The starting design is a nanobody that sits against loops of zebrafish leucine-rich repeat-containing protein 39 (lrrc39). Every structure and outcome here comes from prediction, and no binding was measured.

Target: MTGVTVCCGTVNSIKALWETRIKKTKDDLKKEKEQKDRRAVGRLTGAWEDRIILAKLKEKIVTEEGRVILRIEKEEWKTLPPALVQLSQIQEWQLHRIGLQRIPRFISSFQSLIVLDLSRNSVTEIPKEIGKLTRLRELLLSYNRVSYVPEELGCCENLEKLELAMNRDLDELPTQLSNLKKLSHLDLSMNQFTTIPDCVVNLPSLEWLDMGSNILETLPDNIHRMEKLHTLWLPRNELEYLPDNISRMKSLDTLVLSKNKLRDIPPLMEGMSNLRFVNFRDNPLTYDVTLPDLNEDVEEEENDREMFGREFMNFYIQEARKRGSQNFTSVLNVMLEGVSETA

Starting nanobody: EVQVVESGGGLVQPGGSLRLSCAASGFTFSSGSYAMAWYRQAPGNQHERVAIITSKGSTNYPDSVKGRFTISRDNAKNTGYLQMNSLKSEDTAVYYCAARYWGESGYRPEFDYWGQGTQVTVSS

This is the structural model for those sequences.
Amino acid sequence: MTGVTVCCGTVNSIKALWETRIKKTKDDLKKEKEQKDRRAVGRLTGAWEDRIILAKLKEKIVTEEGRVILRIEKEEWKTLPPALVQLSQIQEWQLHRIGLQRIPRFISSFQSLIVLDLSRNSVTEIPKEIGKLTRLRELLLSYNRVSYVPEELGCCENLEKLELAMNRDLDELPTQLSNLKKLSHLDLSMNQFTTIPDCVVNLPSLEWLDMGSNILETLPDNIHRMEKLHTLWLPRNELEYLPDNISRMKSLDTLVLSKNKLRDIPPLMEGMSNLRFVNFRDNPLTYDVTLPDLNEDVEEEENDREMFGREFMNFYIQEARKRGSQNFTSVLNVMLEGVSETA
Amino acid sequence: EVQVVESGGGLVQPGGSLRLSCAASGFTFSSGSYAMAWYRQAPGNQHERVAIITSKGSTNYPDSVKGRFTISRDNAKNTGYLQMNSLKSEDTAVYYCAARYWGESGYRPEFDYWGQGTQVTVSS
């Protein structure tokens, strides 16, 4: 918990370094352009600039493991030039921290795209043309300014990974997102979701979901429809209760619920045999429970084996059951004694 | 300095209505990514969120108040509101306005700015 600052410390350091490199690049490009303008006065100005831009883009293309990748880092590209469509065979865009403000509509020309990684830019909209990218497997837009997702994203039938973390005004998704039959990884953390959208619950292949640092107050009662979900990150929300049906999430391995408002743990969660990591830290649980002192000879195997938090959960459930039974028995005895006295 | 101040509480009979106001200063609703929420706390209970409005204007309510409470805001007046209708005795509580901010860096998206609270009492 302490020191985990995805956005602040590391981002600021990288931003400063990146800004220095961008300035140097701009100064070099300005000098280069001025020299070329003096040499080519009055000829091929538009066509020359297009060829220069295309040549620069071709220098950004790399091939890794048989994939053609456009990789731009440490350079300012607020917009992408239309000449880029001449390189439509590109299979991956890896464009990080380039200040990109918009995904161009000509993205639809890149029919070979498998990965579109535009993380840490200034993108405000996902264009409806995204739906033409039927080979797209990964769309990575974390740390941008996207405030809505177009229904046409549901046409990306091969999409397996969608990341929209830290799009700080994002609070809803189109119902058509449930059409993504292959989506297995969804990151919606650090946004303004007040509920888990129904379209997310209806994703048939979802295995990994992060909705941490949102404003969730409840989870849907039908959460168990997420039959393949093995990892669920929900820290730093406002959850007050877990639905009993959470215990029916048969594939769930990892469940993080730290820093919520949970009062209790559903007793049926004791039977979740696949649950290996569960975190209830910093919740106002009704009972104050301290784990029994573990055998001092059991060194740190639990920490090393990553079986974190399950022992606490099970012990809490057992203690709550004991204390609840004692209270019920006491109330029943008082009621029976009162009836006897009046009779 | 970011502040929110509640007003509009008071004594009302069952079935009555009240409108709470939340005046914001030190920020504007339109200049950043702010969500605004109303919480209540009765003696001996924990805070309960009764309404939230996101920066895009989406709203959510718990079942206990859904259909009776309406959250809204007026960006021009930099003020949020909670309209409470069909009040019941169990609505008696101190009501708090809270604002959550997501800065450009997004370090800790929690409700960081709370008002001092305004008392609402529903009794015959």

Numbering is sequential along each chain. The binder's CDR2 hydrogen-bonds to target Asp169, Asp171 and Gln192, and its Lys56 pairs with target Asp171 and Glu172. In CDR3, Trp102 rests against target Arg168, Gln192 and Ile215, while framework Arg49 pairs with target Glu217.

## Round 1: N60Y, R108W

Binder Asn60 rests on target Thr194, and Arg108 in CDR3 sits near a like charge, target Arg236. Are N60Y and R108W a gain, a loss or a wash?

A predicted loss, so the parent sequence, the best so far, stays. Tyr60 still meets target Thr194, and Trp108 lies against target Met190, Gly212, Ser213 and Arg236. However, binder Ser33, Ile52 and Lys56 each lose a contact, suggesting that the added bulk disturbs the fit.

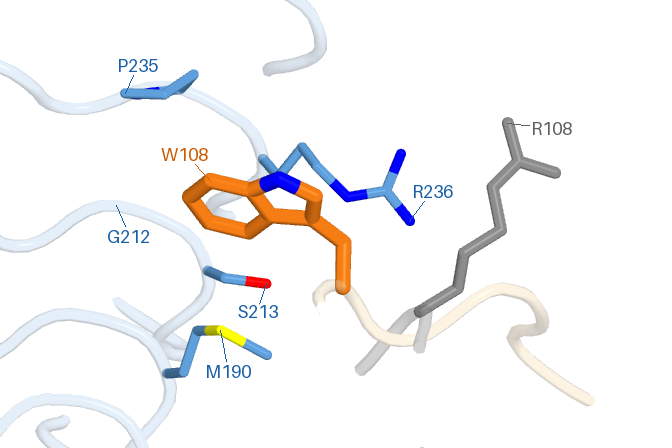
R108W (old side chain gray, new orange) with target Met190, Gly212, Ser213, Pro235 and Arg236 (blue). Each close-up shows one of several predicted models, with close polar atoms joined by dashes; the discussion ignores those that don't recur across predictions.

## Round 2: P62R, S105Y, F111Y

Framework Pro62 grazes target Glu217. In CDR3, Ser105 brushes target Met166 and Phe111 has no lasting contact. What do P62R, S105Y and F111Y do to binding?

They enhance predicted binding and are carried forward. Arg62 forms salt bridges with target Glu217 and Glu240, despite nearby target Arg263. Tyr105 meets target Leu29, while binder Tyr111 stays free. Charge pairing is a plausible cause, though no substitution is isolated.

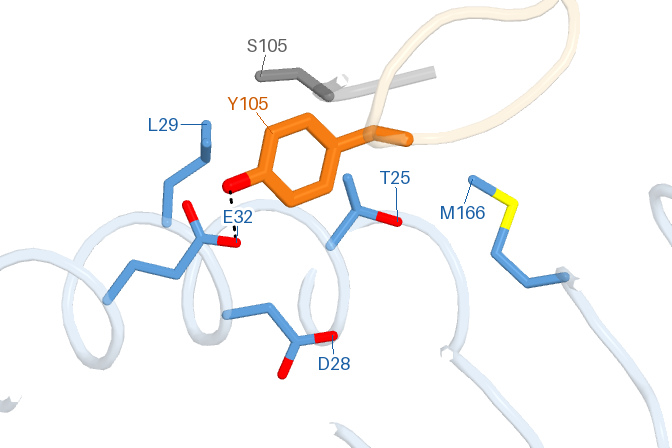
S105Y with target Leu29 and Met166, the old binder overlaid on the new pose.

## Round 3: S58N, R62K, Y107W

Ser58 in CDR2 hydrogen-bonds to target Asp171, binder Arg62 bridges two target glutamates, and Tyr107 in CDR3 has no stable partner. True or false: S58N, R62K and Y107W loosen binding?

False; predicted binding is roughly equal, and the parent sequence stays. Asn58 adds packing against target Asp171, Lys62 keeps both bridges, and Trp107 skims target Asn214 and Arg236. The chemistry seems largely preserved.

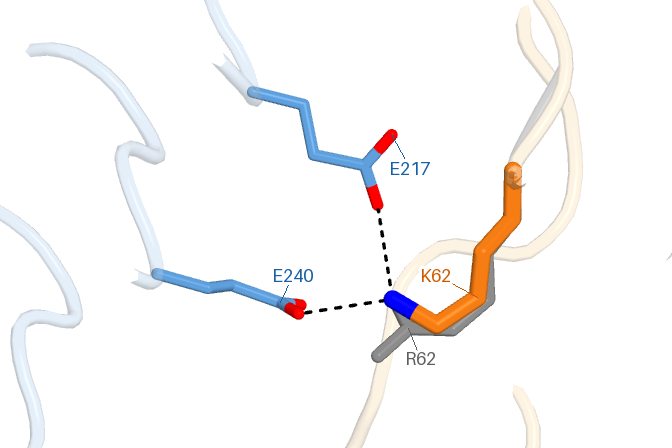
R62K with target Glu217 and Glu240.

## Round 4: Y107W

Binder Tyr107 has no steady hold on the target. If the parent sequence acquires only Y107W, which way does binding move?

Probably nowhere; the prediction stays flat and the substitution is dropped. The tryptophan finds no steady partner either, so its larger ring presumably goes unused.

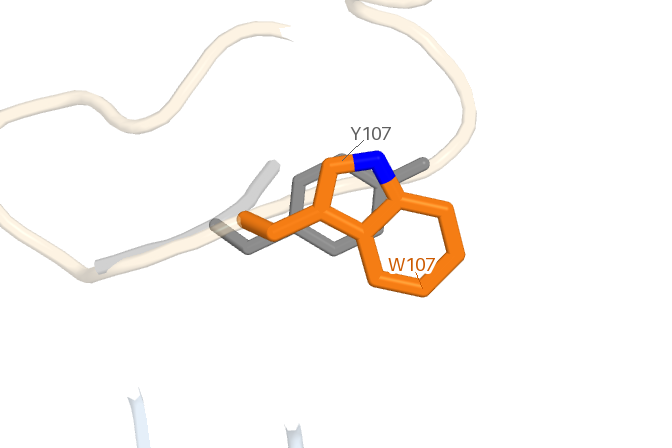
Y107W, with no target residue close enough to draw.

## Round 5: R62K, Y107W

Binder Arg62 pairs with target Glu217 and Glu240, while binder Tyr107 is unengaged. A quick check on R62K with Y107W: gain, loss or wash?

A computed wash, and neither is kept. Lys62 bridges only to target Glu240, and the tryptophan remains free. One salt bridge may suffice here.

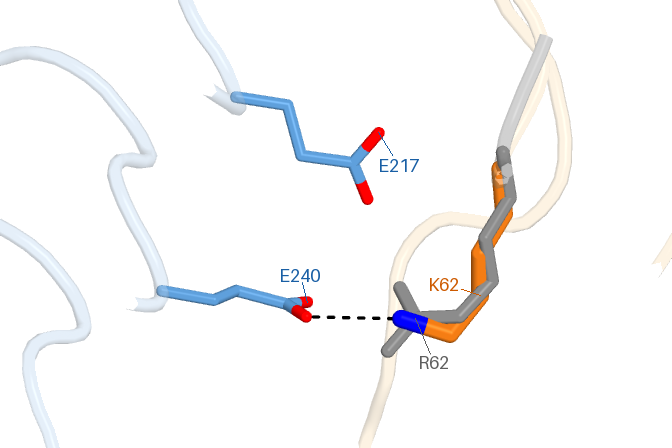
R62K beside target Glu217 and Glu240.

## Round 6: G32D, R62K, Y107W

Gly32 in CDR1, like binder Tyr107, lacks a steady contact, while binder Arg62 holds its two glutamates. How do G32D, R62K and Y107W affect binding?

They leave modelled binding unchanged and are set aside. Asp32 only brushes target Asp169, Trp107 grazes target Arg236, and the lysine makes both bridges. The new acid is probably too peripheral for repulsion to matter.

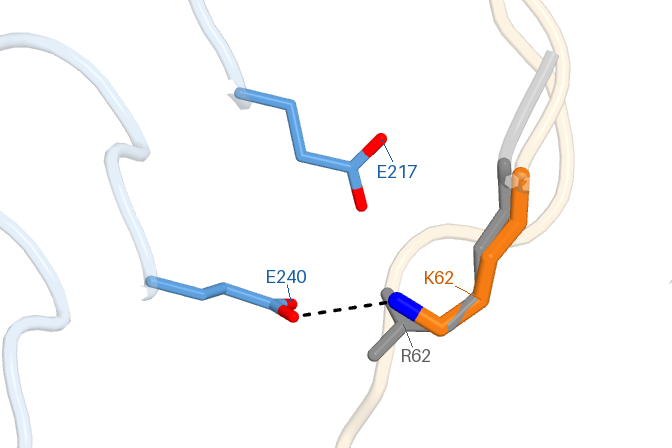
R62K near target Glu217 and Glu240.

## Round 7: R62K, A98V, Y107W

Ala98 and Tyr107 in CDR3 make no lasting contact, unlike the salt-bridged framework Arg62. True or false: the R62K, A98V, Y107W variant binds less tightly than the parent sequence?

False; expected binding is about equal, so nothing is adopted. Binder Val98 stays off the target, Lys62 retains both bridges, and Trp107 makes only glancing contacts, apparently too light to matter.

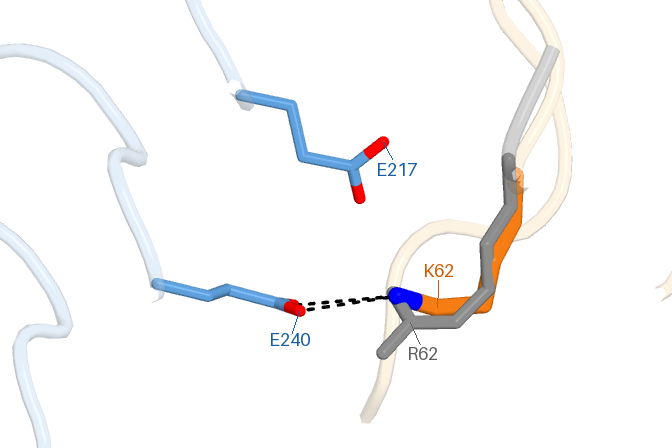
R62K and target Glu217 and Glu240.

## Round 8: S58N, R100K, G103S

Binder Ser58 hydrogen-bonds to target Asp171. In CDR3, Arg100 pairs with target Glu238, and Gly103 grazes target Met166 and Arg168. With S58N, R100K and G103S, where would binding move?

Upward, the prediction says, and all three join the parent sequence. Asn58 keeps the hydrogen bond and also presses against target Asp171, while binder Lys100 and Ser103 repeat their predecessors' contacts. That extra packing brought no evident benefit in round 3, so the contacts do not explain this gain.

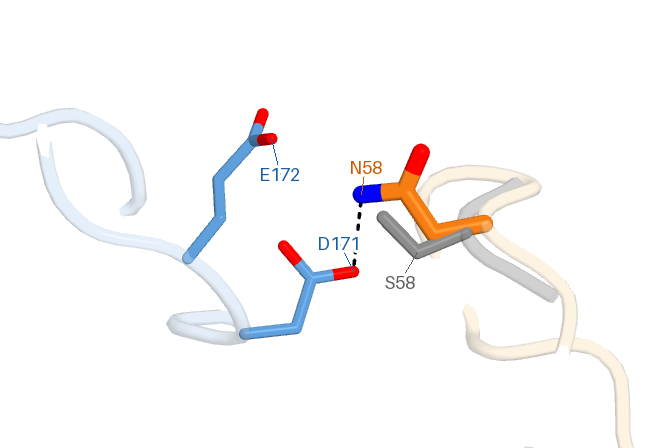
S58N with target Asp171 and Glu172.

## Round 9: K56R, R62K, Y111L

Binder Lys56 engages target Ser147, Asp169, Asp171 and Glu172. Binder Arg62 holds both its bridges, and Tyr111 is free. Are K56R, R62K and Y111L a gain, a loss or a wash?

A predicted wash; the parent sequence stands. The arginine reproduces the old lysine's contacts, and Leu111 reaches target Val4 and Trp18. Binder positions 49 and 62 both lose target Glu217, so gains and losses may cancel.

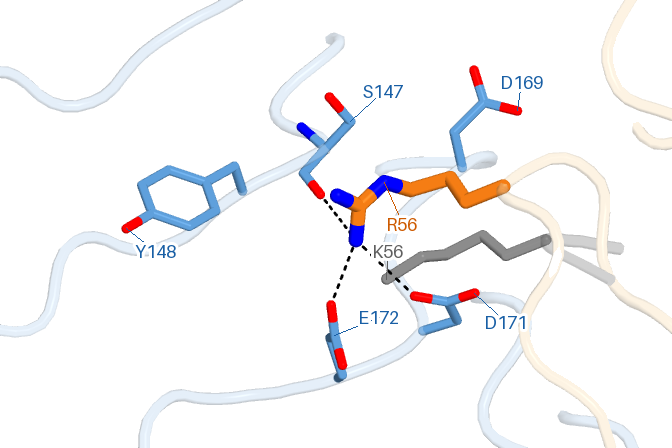
K56R with target Ser147, Asp169, Asp171 and Glu172.

## Round 10: N58S, S103Y

Binder Asn58 bonds to and rests on target Asp171, while binder Ser103 skims target Met166 and Arg168. What do N58S and S103Y do to binding?

They impair predicted binding and are discarded. The serine keeps the hydrogen bond without the packing, and the tyrosine gains nothing. Binder Lys100 loses its bridge to target Glu238, and binder Trp102 its hydrogen bond to target Asn191. The bulky ring may shift CDR3, though either substitution could contribute.

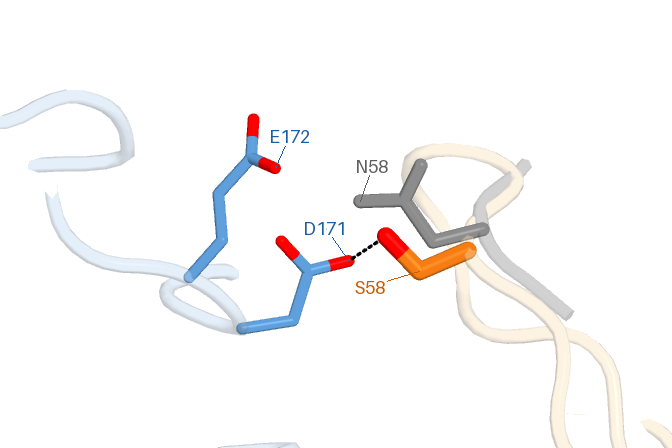
N58S with target Asp171 and Glu172.

## Round 11: Y107W, R108E

Binder Tyr107 now brushes target Ile215 and Glu238, and binder Arg108 has no steady partner. True or false: Y107W with R108E weakens binding?

False; predicted binding is slightly tighter, and both are kept. Trp107 settles against target Asn214, Ile215 and Glu238, and Glu108 forms a salt bridge with target Arg236. Since Y107W alone was neutral in an earlier parent sequence, the charge reversal may help seat the ring.

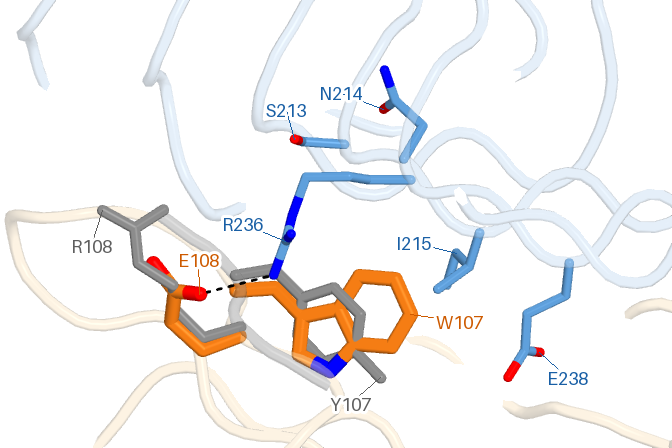
Y107W and R108E with target Asn214, Ile215, Arg236 and Glu238.

## Round 12: T54R

Thr54 in CDR2 hydrogen-bonds to target Asp171 and lies against target Gln192. If the parent sequence acquires T54R, which way does binding go?

Probably nowhere; computed binding stays flat, and threonine remains. Arg54 forms a salt bridge with target Asp171 and extends to target Thr194 and Ile215, but binder Lys56 and Trp102 each lose a contact. The longer side chain seems to trade one interaction for another.

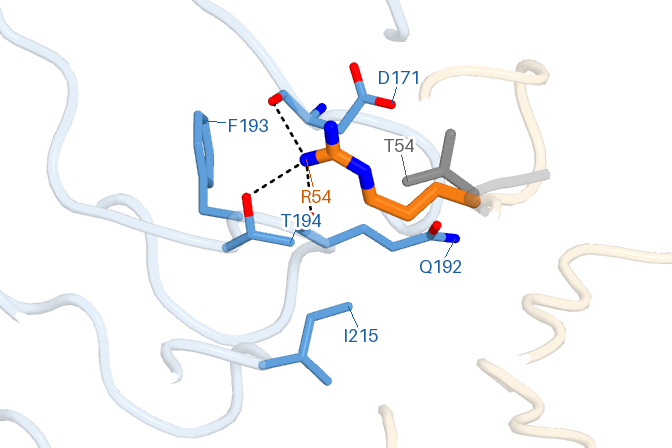
T54R with target Asp171, Gln192, Thr194 and Ile215, the old binder overlaid on the new pose.

## Round 13: Y105T, E108R, Y111L

Binder Tyr105 now only grazes target Met166 and Met190. Binder Glu108 pairs with target Arg236, and binder Tyr111 is free. Y105T, E108R and Y111L: gain, loss or wash?

A modelled wash, and none is kept. The threonine makes the same light contacts, while binder Arg108 and Leu111 hold nothing steadily. The lost salt bridge appears to be worth little.

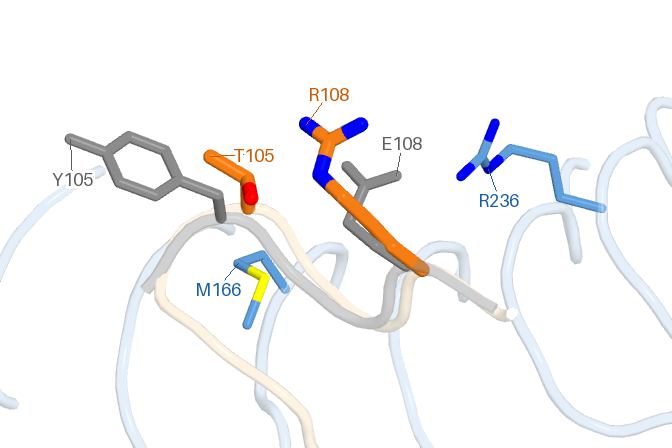
Y105T and E108R with target Met166 and Arg236.

## Round 14: E108R, Y111F

Binder Glu108 still pairs with target Arg236, and binder Tyr111 remains unengaged. What do E108R and Y111F do to binding?

They leave predicted binding unchanged, so the parent sequence stays. Neither new residue makes a lasting contact, again suggesting that this bridge is dispensable.

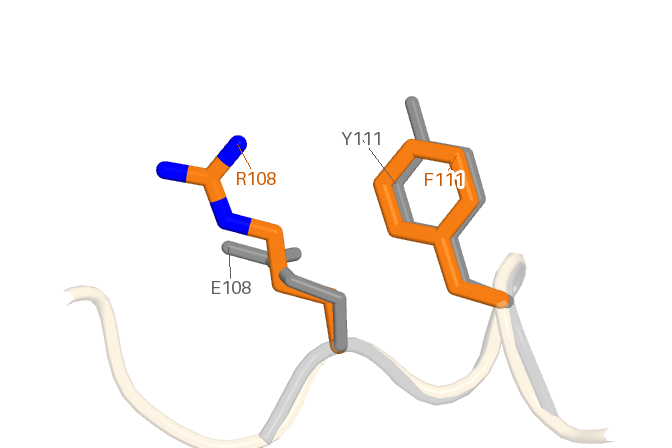
E108R and Y111F, the old binder overlaid on the new pose, with no target residue close enough to draw.

## What the target wants

The best design comes from round 11 and carries S58N, P62R, R100K, G103S, S105Y, Y107W, R108E and F111Y. It is predicted to bind far better than the start, with a confidently modelled interface.

Final nanobody: EVQVVESGGGLVQPGGSLRLSCAASGFTFSSGSYAMAWYRQAPGNQHERVAIITSKGNTNYRDSVKGRFTISRDNAKNTGYLQMNSLKSEDTAVYYCAAKYWSEYGWEPEYDYWGQGTQVTVSS

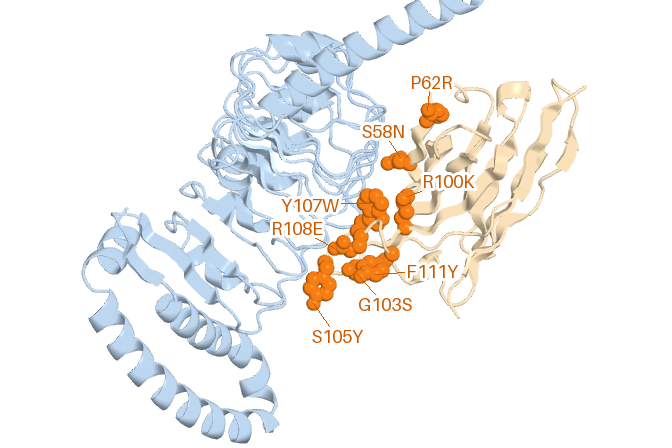
The final complex, target pale blue and binder pale orange, with side chains that differ from the start as orange spheres.

The predictions favor positive binder side chains facing the target's acids: Lys56 at Asp171 and Glu172, Arg49 at Glu217 and Glu238, Arg62 at Glu217 and Glu240, and Lys100 at Glu238. Either lysine or arginine appears to serve at 56 and 62. Polar binder residues at 54, 55 and 58 supply hydrogen bonds to target Asp169, Asp171 and Gln192. Binder Trp102 and Trp107 provide aromatic packing around target Ile215.

Binder Glu108 looks optional, and positions 105 and 111 tolerate variety. The combinations to avoid are N60Y with R108W and N58S with S103Y. Both bring in large rings, lose established contacts elsewhere and lower predicted binding.